# Editing a minibinder against a serine acetyltransferase

The target is serine acetyltransferase from Gemmatimonas.

Target sequence: MSIVCRCSSGRDSVIHSLPHAITSDVSVSAPAALSNWRDFLVSLREERTRCDAPRPLRAMAEEFALRALALLFPQFAHPSRLGADGVDDEASHLEALLRAAITPLMPDAESVVAEILDRLPAVHAMLMEDARTITAGDPAAGSIEEVIISYPGFLATAVHRLSHELYLRDVPLFPRVLSEWAHRETGIDIHPGARIGAAFAIDHGTGVVIGETSEIGDRVRIYQGVTLGALAVSKKLQNRKRHPTIGNDVVIYANATILGGTTHVGDHSVIGGNVWLTSSVPERSVVQFTSRVEPRPAPDADGNDDGNDDGIEFHI

Starting minibinder sequence: MKLIVRSEGDKERAEETMRRARELQAQSGEPPRITLVLVYPDEDGKEHEDVVEISEAAHAALWN

Backbone model:
């Protein structure tokens, strides 16, 4: 039995007609609108009786993220649970929450819950290395604690490493719901399928998009607005490598766009800001965007300036 | 776009890459849009730059 309510129309079922305008007129001069509204409410009531009354998955994902962070990092822990004894309570609550969230979604949820918990020590170790890398690379960071508490790049990475563990175990729905919570909180959109190596740093972060089949090596730094995307988007590309591969020790500056499943950025490369890259570069490359700045021609002696000058085109 | 490649290779690798880049550009028939700069040490250990202008198609063929 699924926790997701399903209402599909067949040939004889058109229950998805919504009333467009419902007046507050006290007369019954519009029986179809009144009947449509009453019939619509009946149909909604019937849908609710066919759904199990599950806890909303979106709220559970938010709670899971916050409780996982509270367990892993004392900076997130509730003040009443800061002591050593609070660790057992947080661990028990996190386990119960994860079980409740995924048991309705898949038949072998208990083994997946155990596997996720067994992975948390390794996830924590990776996140500590991420926090150290963010701290070391940012002169404005006052401490590793400041990064853990307040940096959007750290929060997005933390949630991603959790959602990726769930993704790897084929948990339906929940990994993406979890990653989208982080996306809303931070402006950083990392698909749970993305494979990200150690010592990952997102700086500022707003507008970062990292697609499902992305592969990112170790010690990579990405600035705001960077996109790791596909060249073509269609359902035919589902389950195919369609996002780029980033090597080790790469820096990708603000608003660069890198596209394509065969696009590889070699180790130790630097991708400059606003670069548009759709094919590979070898290791130790520096890619720079350049813009052309040319003086506008002066109006001729007749004062004609219709705004049409040769060789200037603007593309979007 | 300017692509600067620093190679740990020698002059012979840089010359071969430049030769391939020029050949691919000639075959492409497209106008160049990418400035490829190869940086390598010379026989005295000093950095030298070789520059070629190539199309996007030639660039893709060179590195893919």
């Amino acid at each position: 039995m699924s926790i997701v309510c399903r209402c599909s129309s067949g040939r004889d079922s058109v229950i998805h007609s919504l009333p467009h305008a419902i007046t507050s007129d006290v007369s019954v001069s519009a029986p179809a609108a009144l009947s449509n509204w009453r019939d619509f409410l009946v149909s909604l009531r019937e849908e609710r009786t066919r759904c199990d009354a599950p806890r909303p998955l979106r709220a559970m994902a938010e709670e899971f993220a916050l409780r996982a962070l509270a367990l892993l990092f004392p900076q997130f822990a509730h003040p009443s649970r800061l002591g050593a004894d609070g660790v057992d309570d947080e661990a028990s609550h996190l386990e119960a929450l994860l079980r409740a969230a995924i048991t309705p979604l898949m038949p072998d949820a208990e083994s997946v819950v155990a596997e996720i918990l067994d992975r948390l020590p390794a996830v924590h170790a990776m996140l500590m290395e991420d926090a150290r890398t963010i701290t070391a690379g940012d002169p404005a960071a006052g401490s590793i604690e400041e990064v853990i508490i307040s940096y959007p790049g750290f929060l997005a990475t933390a949630v991603h490493r959790l959602s990726h563990e769930l993704y790897l175990r084929d948990v339906p729905l929940f990994p993406r719901v979890l990653s989208e919570w982080a996306h809303r909180e931070t402006g950083i959109d990392i698909h749970p399928g993305a494979r990200i190596g150690a010592a990952f740093a997102i700086d500022h972060g707003t507008g970062v998009v990292i697609g499902e089949t992305s592969e990112i090596g170790d010690r990579v730094r990405i600035y705001q607005g960077v996109t790791l995307g596909a060249l073509a988007v269609s359902k035919k590309l589902q389950n195919r490598k369609r996002h780029p591969t980033i090597g080790n020790d790469v820096v990708i500056y603000a608003n660069a766009t890198i596209l394509g499943g065969t696009t590889h950025v070699g180790d130790h490369s630097v991708i400059g800001g606003n670069v548009w890259l759709t094919s590979s570069v070898p290791e130790r490359s520096v890619v720079q965007f350049t813009s052309r700045v040319e003086p506008r021609p002066a109006p001729d002696a007749d004062g004609n300036d219709d705004g049409n000058d040769d060789g200037i085109e603007f593309h979007i | 776009m300017k692509l600067i490649v620093r190679s740990e290779g020698d002059k012979e690798r840089a010359e071969e890459t430049m030769r391939r880049a020029r050949e691919l550009q000639a075959q492409s028939g497209e106008p160049p849009r990418i400035t490829l700069v190869l940086v390598y040490p010379d026989e005295d250990g000093k950095e030298h730059e070789d520059v070629v202008e190539i199309s996007e198609a030639a660039h893709a063929a060179l590195w893919n």

Every structure and binding outcome described here was predicted by computation rather than measured.

## 1. His59Ser

The first candidate, His59Ser, was predicted to bind about as well as the starting design. In the binder's second helix, His59 had rested against target Ser279 and hydrogen-bonded to it and to the backbone of Ser280. The shorter serine only grazed Ser280, so those bonds apparently contributed little. The starting design remained the parent sequence, the best design so far and the basis for the next edit.

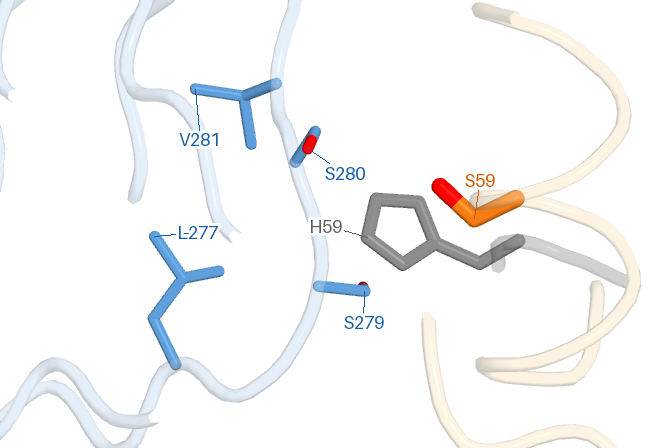
His59Ser is shown with the old side chain in gray, the new one in orange, and target Leu277, Ser279, Ser280 and Val281 in blue. Only one of the repeated predictions is pictured each time, with dashes for its possible hydrogen bonds; the text goes by what most predictions agree on, which may be fewer bonds.

## 2. Lys2Phe

With Lys2Phe, the binder was predicted to bind far better. Lys2, in its first strand, had formed a backbone hydrogen bond with target Gln288. Phe2 bonded instead to the backbone of Thr290 and laid its ring against Thr290 and Arg292, as the binder strand slid two residues along the target strand.

Binder Met1 exchanged target Leu277 and Val287 for Trp276 and Phe289, while binder Leu3 left Val281 and lay against Val275, Val287 and Phe289. The gain may therefore have come as much from this new hydrophobic fit as from the ring itself. This candidate became the parent sequence.

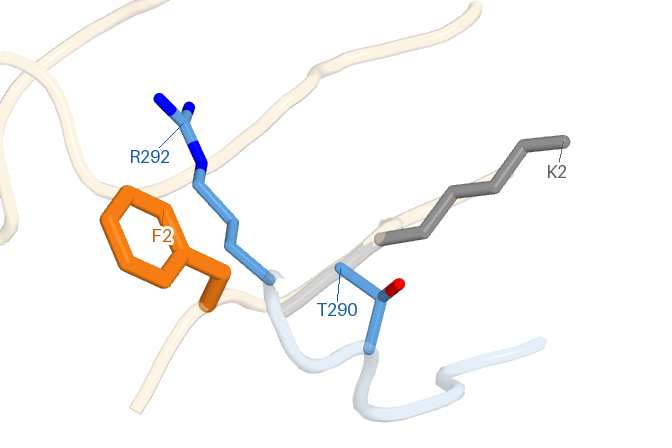
Lys2Phe is shown near target Thr290 and Arg292, with the old binder laid onto the new pose.

## 3. Leu3Ile

Leu3Ile was predicted to bind worse and was discarded. Leucine had reached target Val275, Val287 and Phe289, whereas isoleucine met Val281 and Val287. The strand slipped back toward its original alignment, with binder Phe2 paired to target Gln288 and binder Met1 returning to Leu277 and Val287. Isoleucine is as hydrophobic as leucine but branches closer to the backbone, which suggested that shape mattered here.

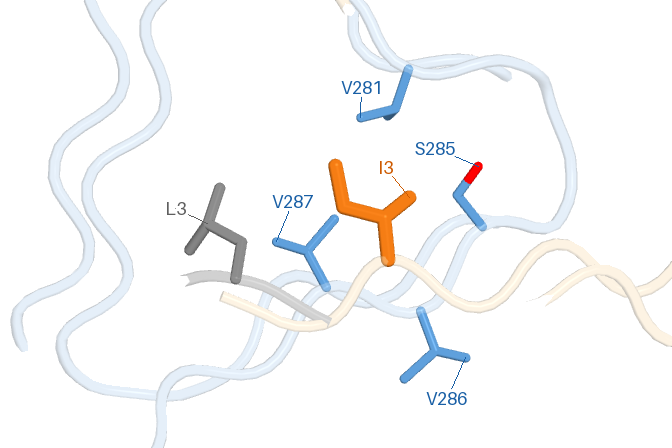
Leu3Ile is shown near target Val281, Ser285, Val286 and Val287, with the old binder laid onto the new pose.

## 4. Val5Ala

The Val5Ala candidate was predicted to bind far worse. Val5, in the binder's first strand, had sat against target Val281 and Val287, and with alanine the binder could not be placed reliably. A lone methyl group probably covered too little of this nonpolar patch. Valine was retained.

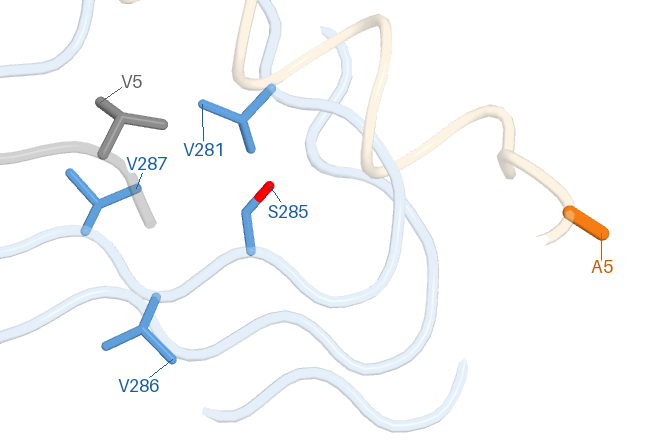
Val5Ala is shown near target Val281, Ser285, Val286 and Val287, with the variant laid onto the earlier design's pose.

## 5. Ile4Ala

Ile4Ala was predicted to bind worse, leaving the parent sequence unchanged. Both residues made the same backbone hydrogen bond with target Gln288, so the contacts did not explain the loss. Isoleucine favors strand conformations more than alanine does and may have steadied the binder's pairing edge.

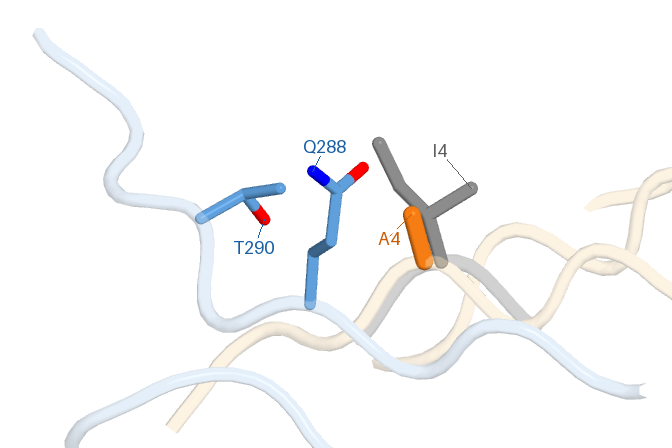
Ile4Ala is shown beside target Gln288 and Thr290.

## 6. Glu8Arg + Trp63Phe

Together, Glu8Arg + Trp63Phe left predicted binding essentially unchanged. In the binder's first strand, Arg8 kept the backbone hydrogen bond to target Arg284, an interaction that requires no particular charge. In the second helix, Phe63 covered target Ser280 and Pro282 as tryptophan had. Both edits seemed tolerated, although opposing effects could have cancelled, and neither was kept.

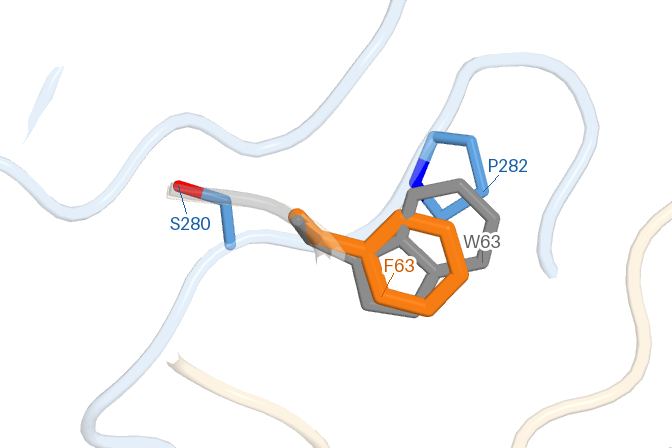
Trp63Phe is shown beside target Ser280 and Pro282.

## 7. Ser7Thr + Asn64Asp

The candidate carrying Ser7Thr + Asn64Asp was predicted to bind better. In the binder's first strand, Thr7 preserved serine's hydrogen bond to target Ser285 and now leaned against Pro282, plausibly through its extra methyl group. At the binder's C-terminus, Asp64 kept asparagine's hydrogen bonds to the side chain and backbone of target Ser280 and added contact with Ser279. Neither edit was tested alone, so the credit could not be divided. Both entered the parent sequence.

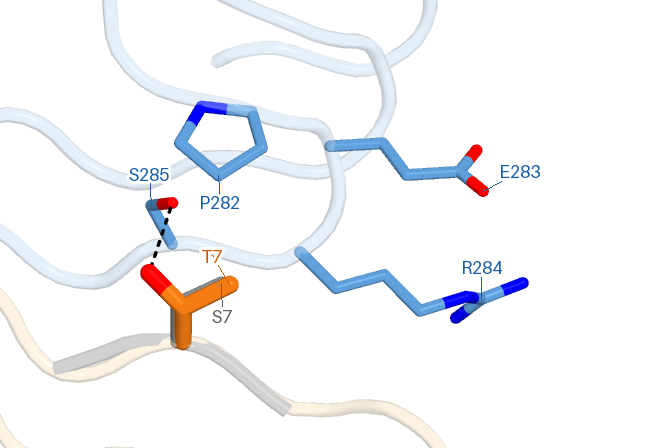
Ser7Thr is shown near target Pro282, Glu283, Arg284 and Ser285.

## 8. Arg33Gln

Arg33Gln was predicted to bind far worse and was rejected. Arg33, in the binder's second strand, had only brushed target His315, yet the glutamine variant had no dependable placement on the target. So faint a contact did not account for the result. An effect on the binder's own fold was possible but was not demonstrated.

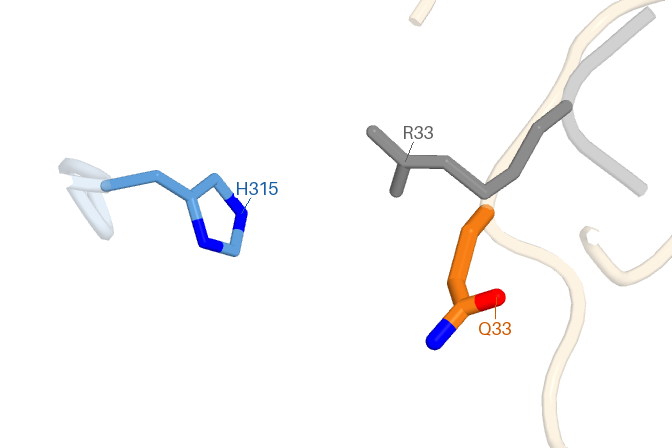
Arg33Gln is shown near target His315.

## 9. Leu3Tyr

With Leu3Tyr, the binder was predicted to bind far worse. Tyrosine kept contact with target Val275 and Phe289, reached Trp276 and hydrogen-bonded to its backbone, but lost leucine's contact with Val287. The added bond evidently did not compensate, perhaps because a long, flat ring with a polar tip fitted this hydrophobic site poorly. Leucine stayed.

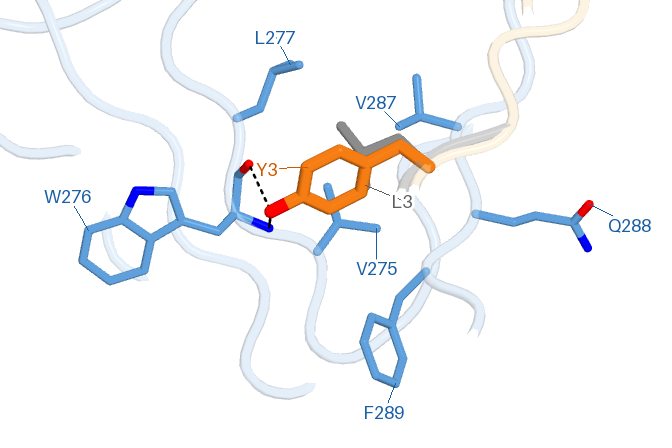
Leu3Tyr is shown with target Val275, Trp276, Leu277, Val287, Gln288 and Phe289.

## 10. Leu3Val + Arg6Lys

The paired edits Leu3Val + Arg6Lys were predicted to bind far worse, and neither was carried forward. Val3 lost leucine's contacts with target Val275 and Phe289 and only skimmed Val287 and Gln288. Lys6 retained arginine's backbone hydrogen bond with target Val286, but farther along the strand, binder Glu8 lost its backbone bond to Arg284. Valine's short reach was a plausible cause, though a contribution from lysine could not be excluded.

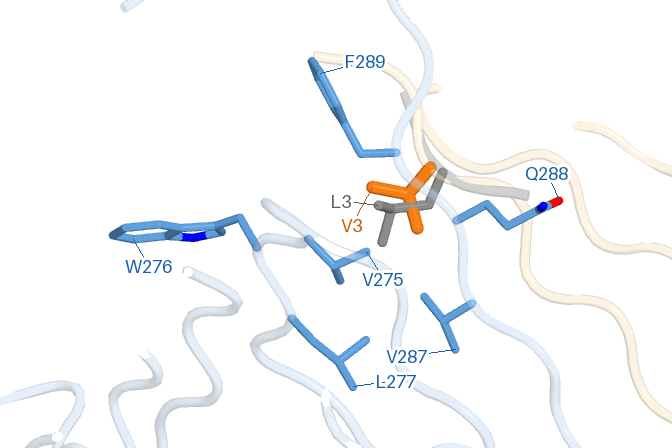
Leu3Val is shown with target Val275, Trp276, Leu277, Val287, Gln288 and Phe289.

## 11. Arg6Leu

Arg6Leu was predicted to bind far worse. Arg6 had joined the binder's first strand to target Val286 through a backbone hydrogen bond, and with leucine no trustworthy binding arrangement emerged. Leucine could in principle make the same bond, so the contacts left the loss unexplained. Arginine was retained.

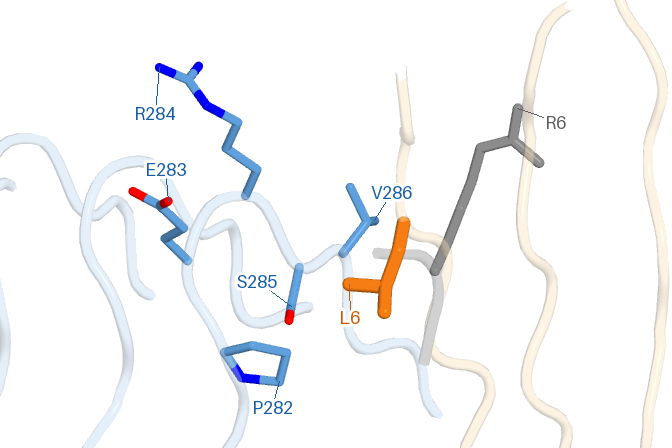
Arg6Leu is shown near target Pro282, Glu283, Arg284, Ser285 and Val286.

## 12. Gly9Met

The Gly9Met candidate was predicted to bind better and became the parent sequence. Position 9 lay in the loop after the binder's first strand, where neither residue made lasting contact with the target. Elsewhere, binder Phe2 lost its contact with target Arg292. Neither observation explained the gain, although replacing a flexible glycine may have steadied the end of the strand.

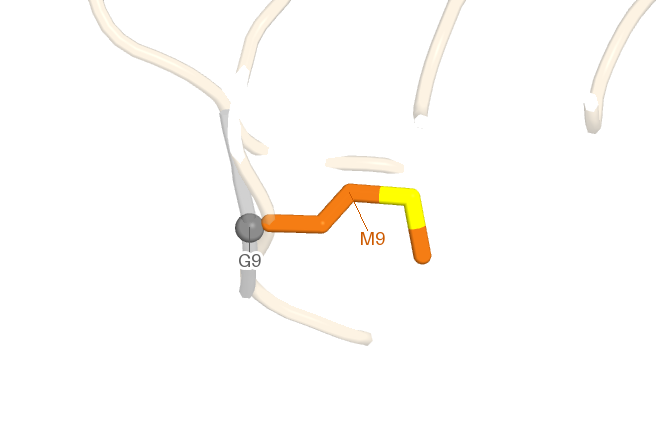
Gly9Met is shown with no target residue close enough to be drawn.

## 13. Val5Arg

Val5Arg was predicted to bind far worse and was dropped. Binder Val5 had rested on target Val287, and the arginine variant could not be positioned with confidence. A long, charged side chain was probably ill suited to that nonpolar surface. Taken with the alanine result, this suggested a need for a hydrophobic residue of about valine's size.

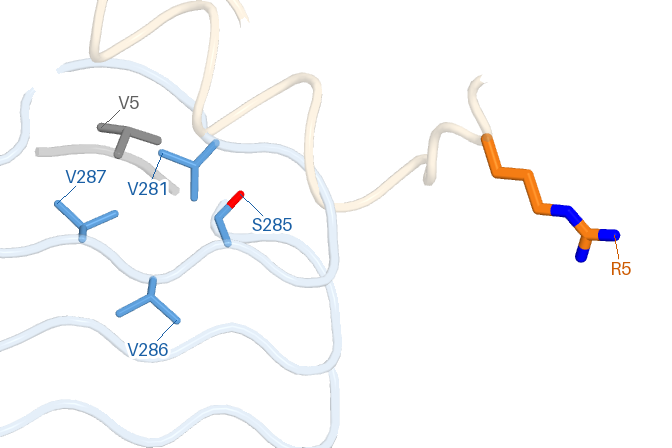
Val5Arg is shown near target Val281, Ser285, Val286 and Val287, with the variant laid onto the earlier design's pose.

## 14. Leu3Ala

Leu3Ala was predicted to bind worse, so the parent sequence stood. Alanine gave up leucine's contacts with target Val275, Val287 and Phe289 and made only glancing contact with Gln288 and Thr290, while binder Phe2 regained Arg292. Like isoleucine, tyrosine and valine before it, alanine failed to engage the whole hydrophobic cluster that leucine spanned, which may have been their shared weakness.

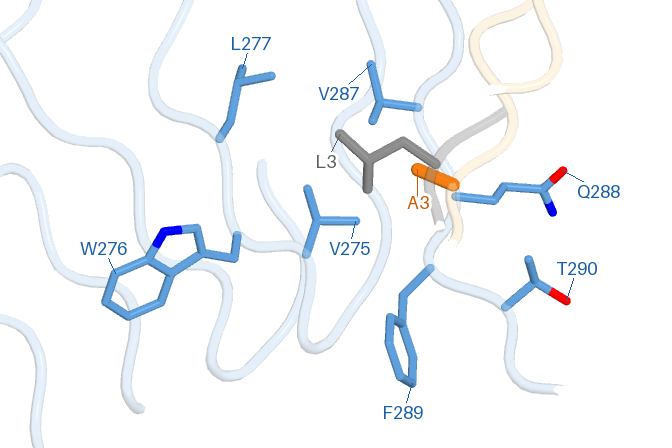
Leu3Ala is shown with target Val275, Trp276, Leu277, Val287, Gln288, Phe289 and Thr290.

## 15. Ala60Pro + Trp63Phe

With Ala60Pro + Trp63Phe, the binder was predicted to bind far worse, and both edits were discarded. In its second helix, Ala60 had lain lightly against target Ser279, and Trp63 had covered Ser280 and Pro282. The variant yielded no reliable bound structure. Proline, which lacks a backbone amide hydrogen and disrupts helices, was the likelier cause because Trp63Phe had seemed tolerated in candidate 6, but it was not tested alone.

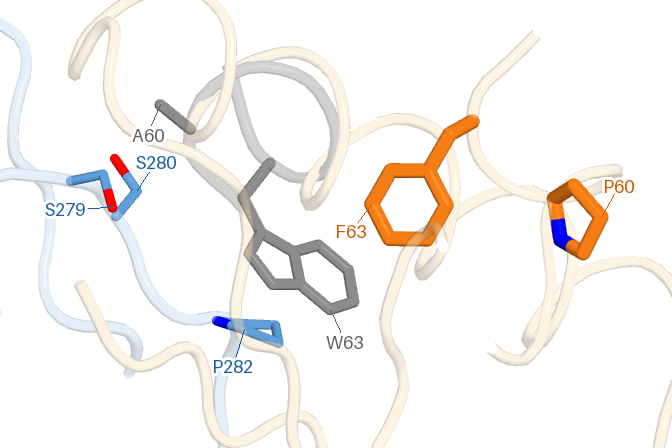
Ala60Pro + Trp63Phe is shown near target Ser279, Ser280 and Pro282, with the variant laid onto the earlier design's pose.

## The final design and the target's preferences

Candidate 12 was the best overall, carrying Lys2Phe + Ser7Thr + Gly9Met + Asn64Asp. It was predicted to bind far better than the starting design, with a confidently modelled interface.

Final minibinder sequence: MFLIVRTEMDKERAEETMRRARELQAQSGEPPRITLVLVYPDEDGKEHEDVVEISEAAHAALWD

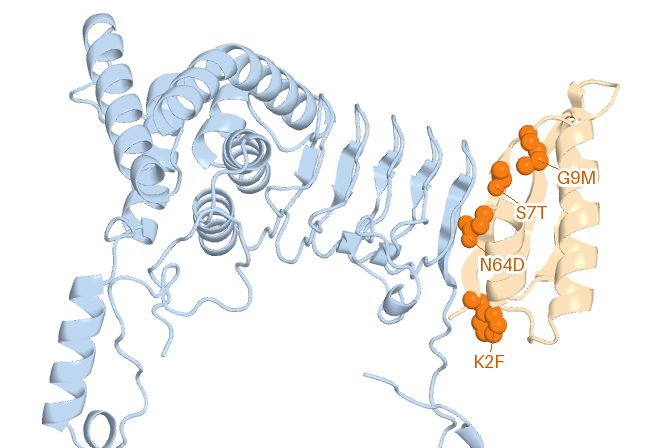
The final complex is shown with the target in pale blue, the binder in pale orange, and side chains that differ from the start as orange spheres.

The predictions favored a binder strand whose Phe2, Ile4, Arg6 and Glu8 paired through their backbones with target Thr290, Gln288, Val286 and Arg284, respectively. Side chains mattered even at these positions: an aromatic ring at 2 accompanied the preferred alignment, isoleucine outperformed alanine at 4, and arginine outperformed leucine at 6.

Hydrophobic fit supported this pairing. Binder Met1 covered target Val275, Trp276 and Phe289, Leu3 spanned Val275, Val287 and Phe289, and a compact Val5 rested on Val287. Threonine at binder position 7, beside target Pro282 and Ser285, was favored jointly with aspartate at 64, which hydrogen-bonded to Ser280. An aromatic residue at binder position 63 suited target Ser280 and Pro282, whereas the hydrogen bonds of binder His59 appeared dispensable. Methionine at 9 and arginine at 33 were preferred for reasons the contacts did not reveal.

The predictions argued against shrinking, enlarging or rebranching binder Leu3, against a tiny or charged residue at position 5, and, more tentatively, against proline in the helix that met the target.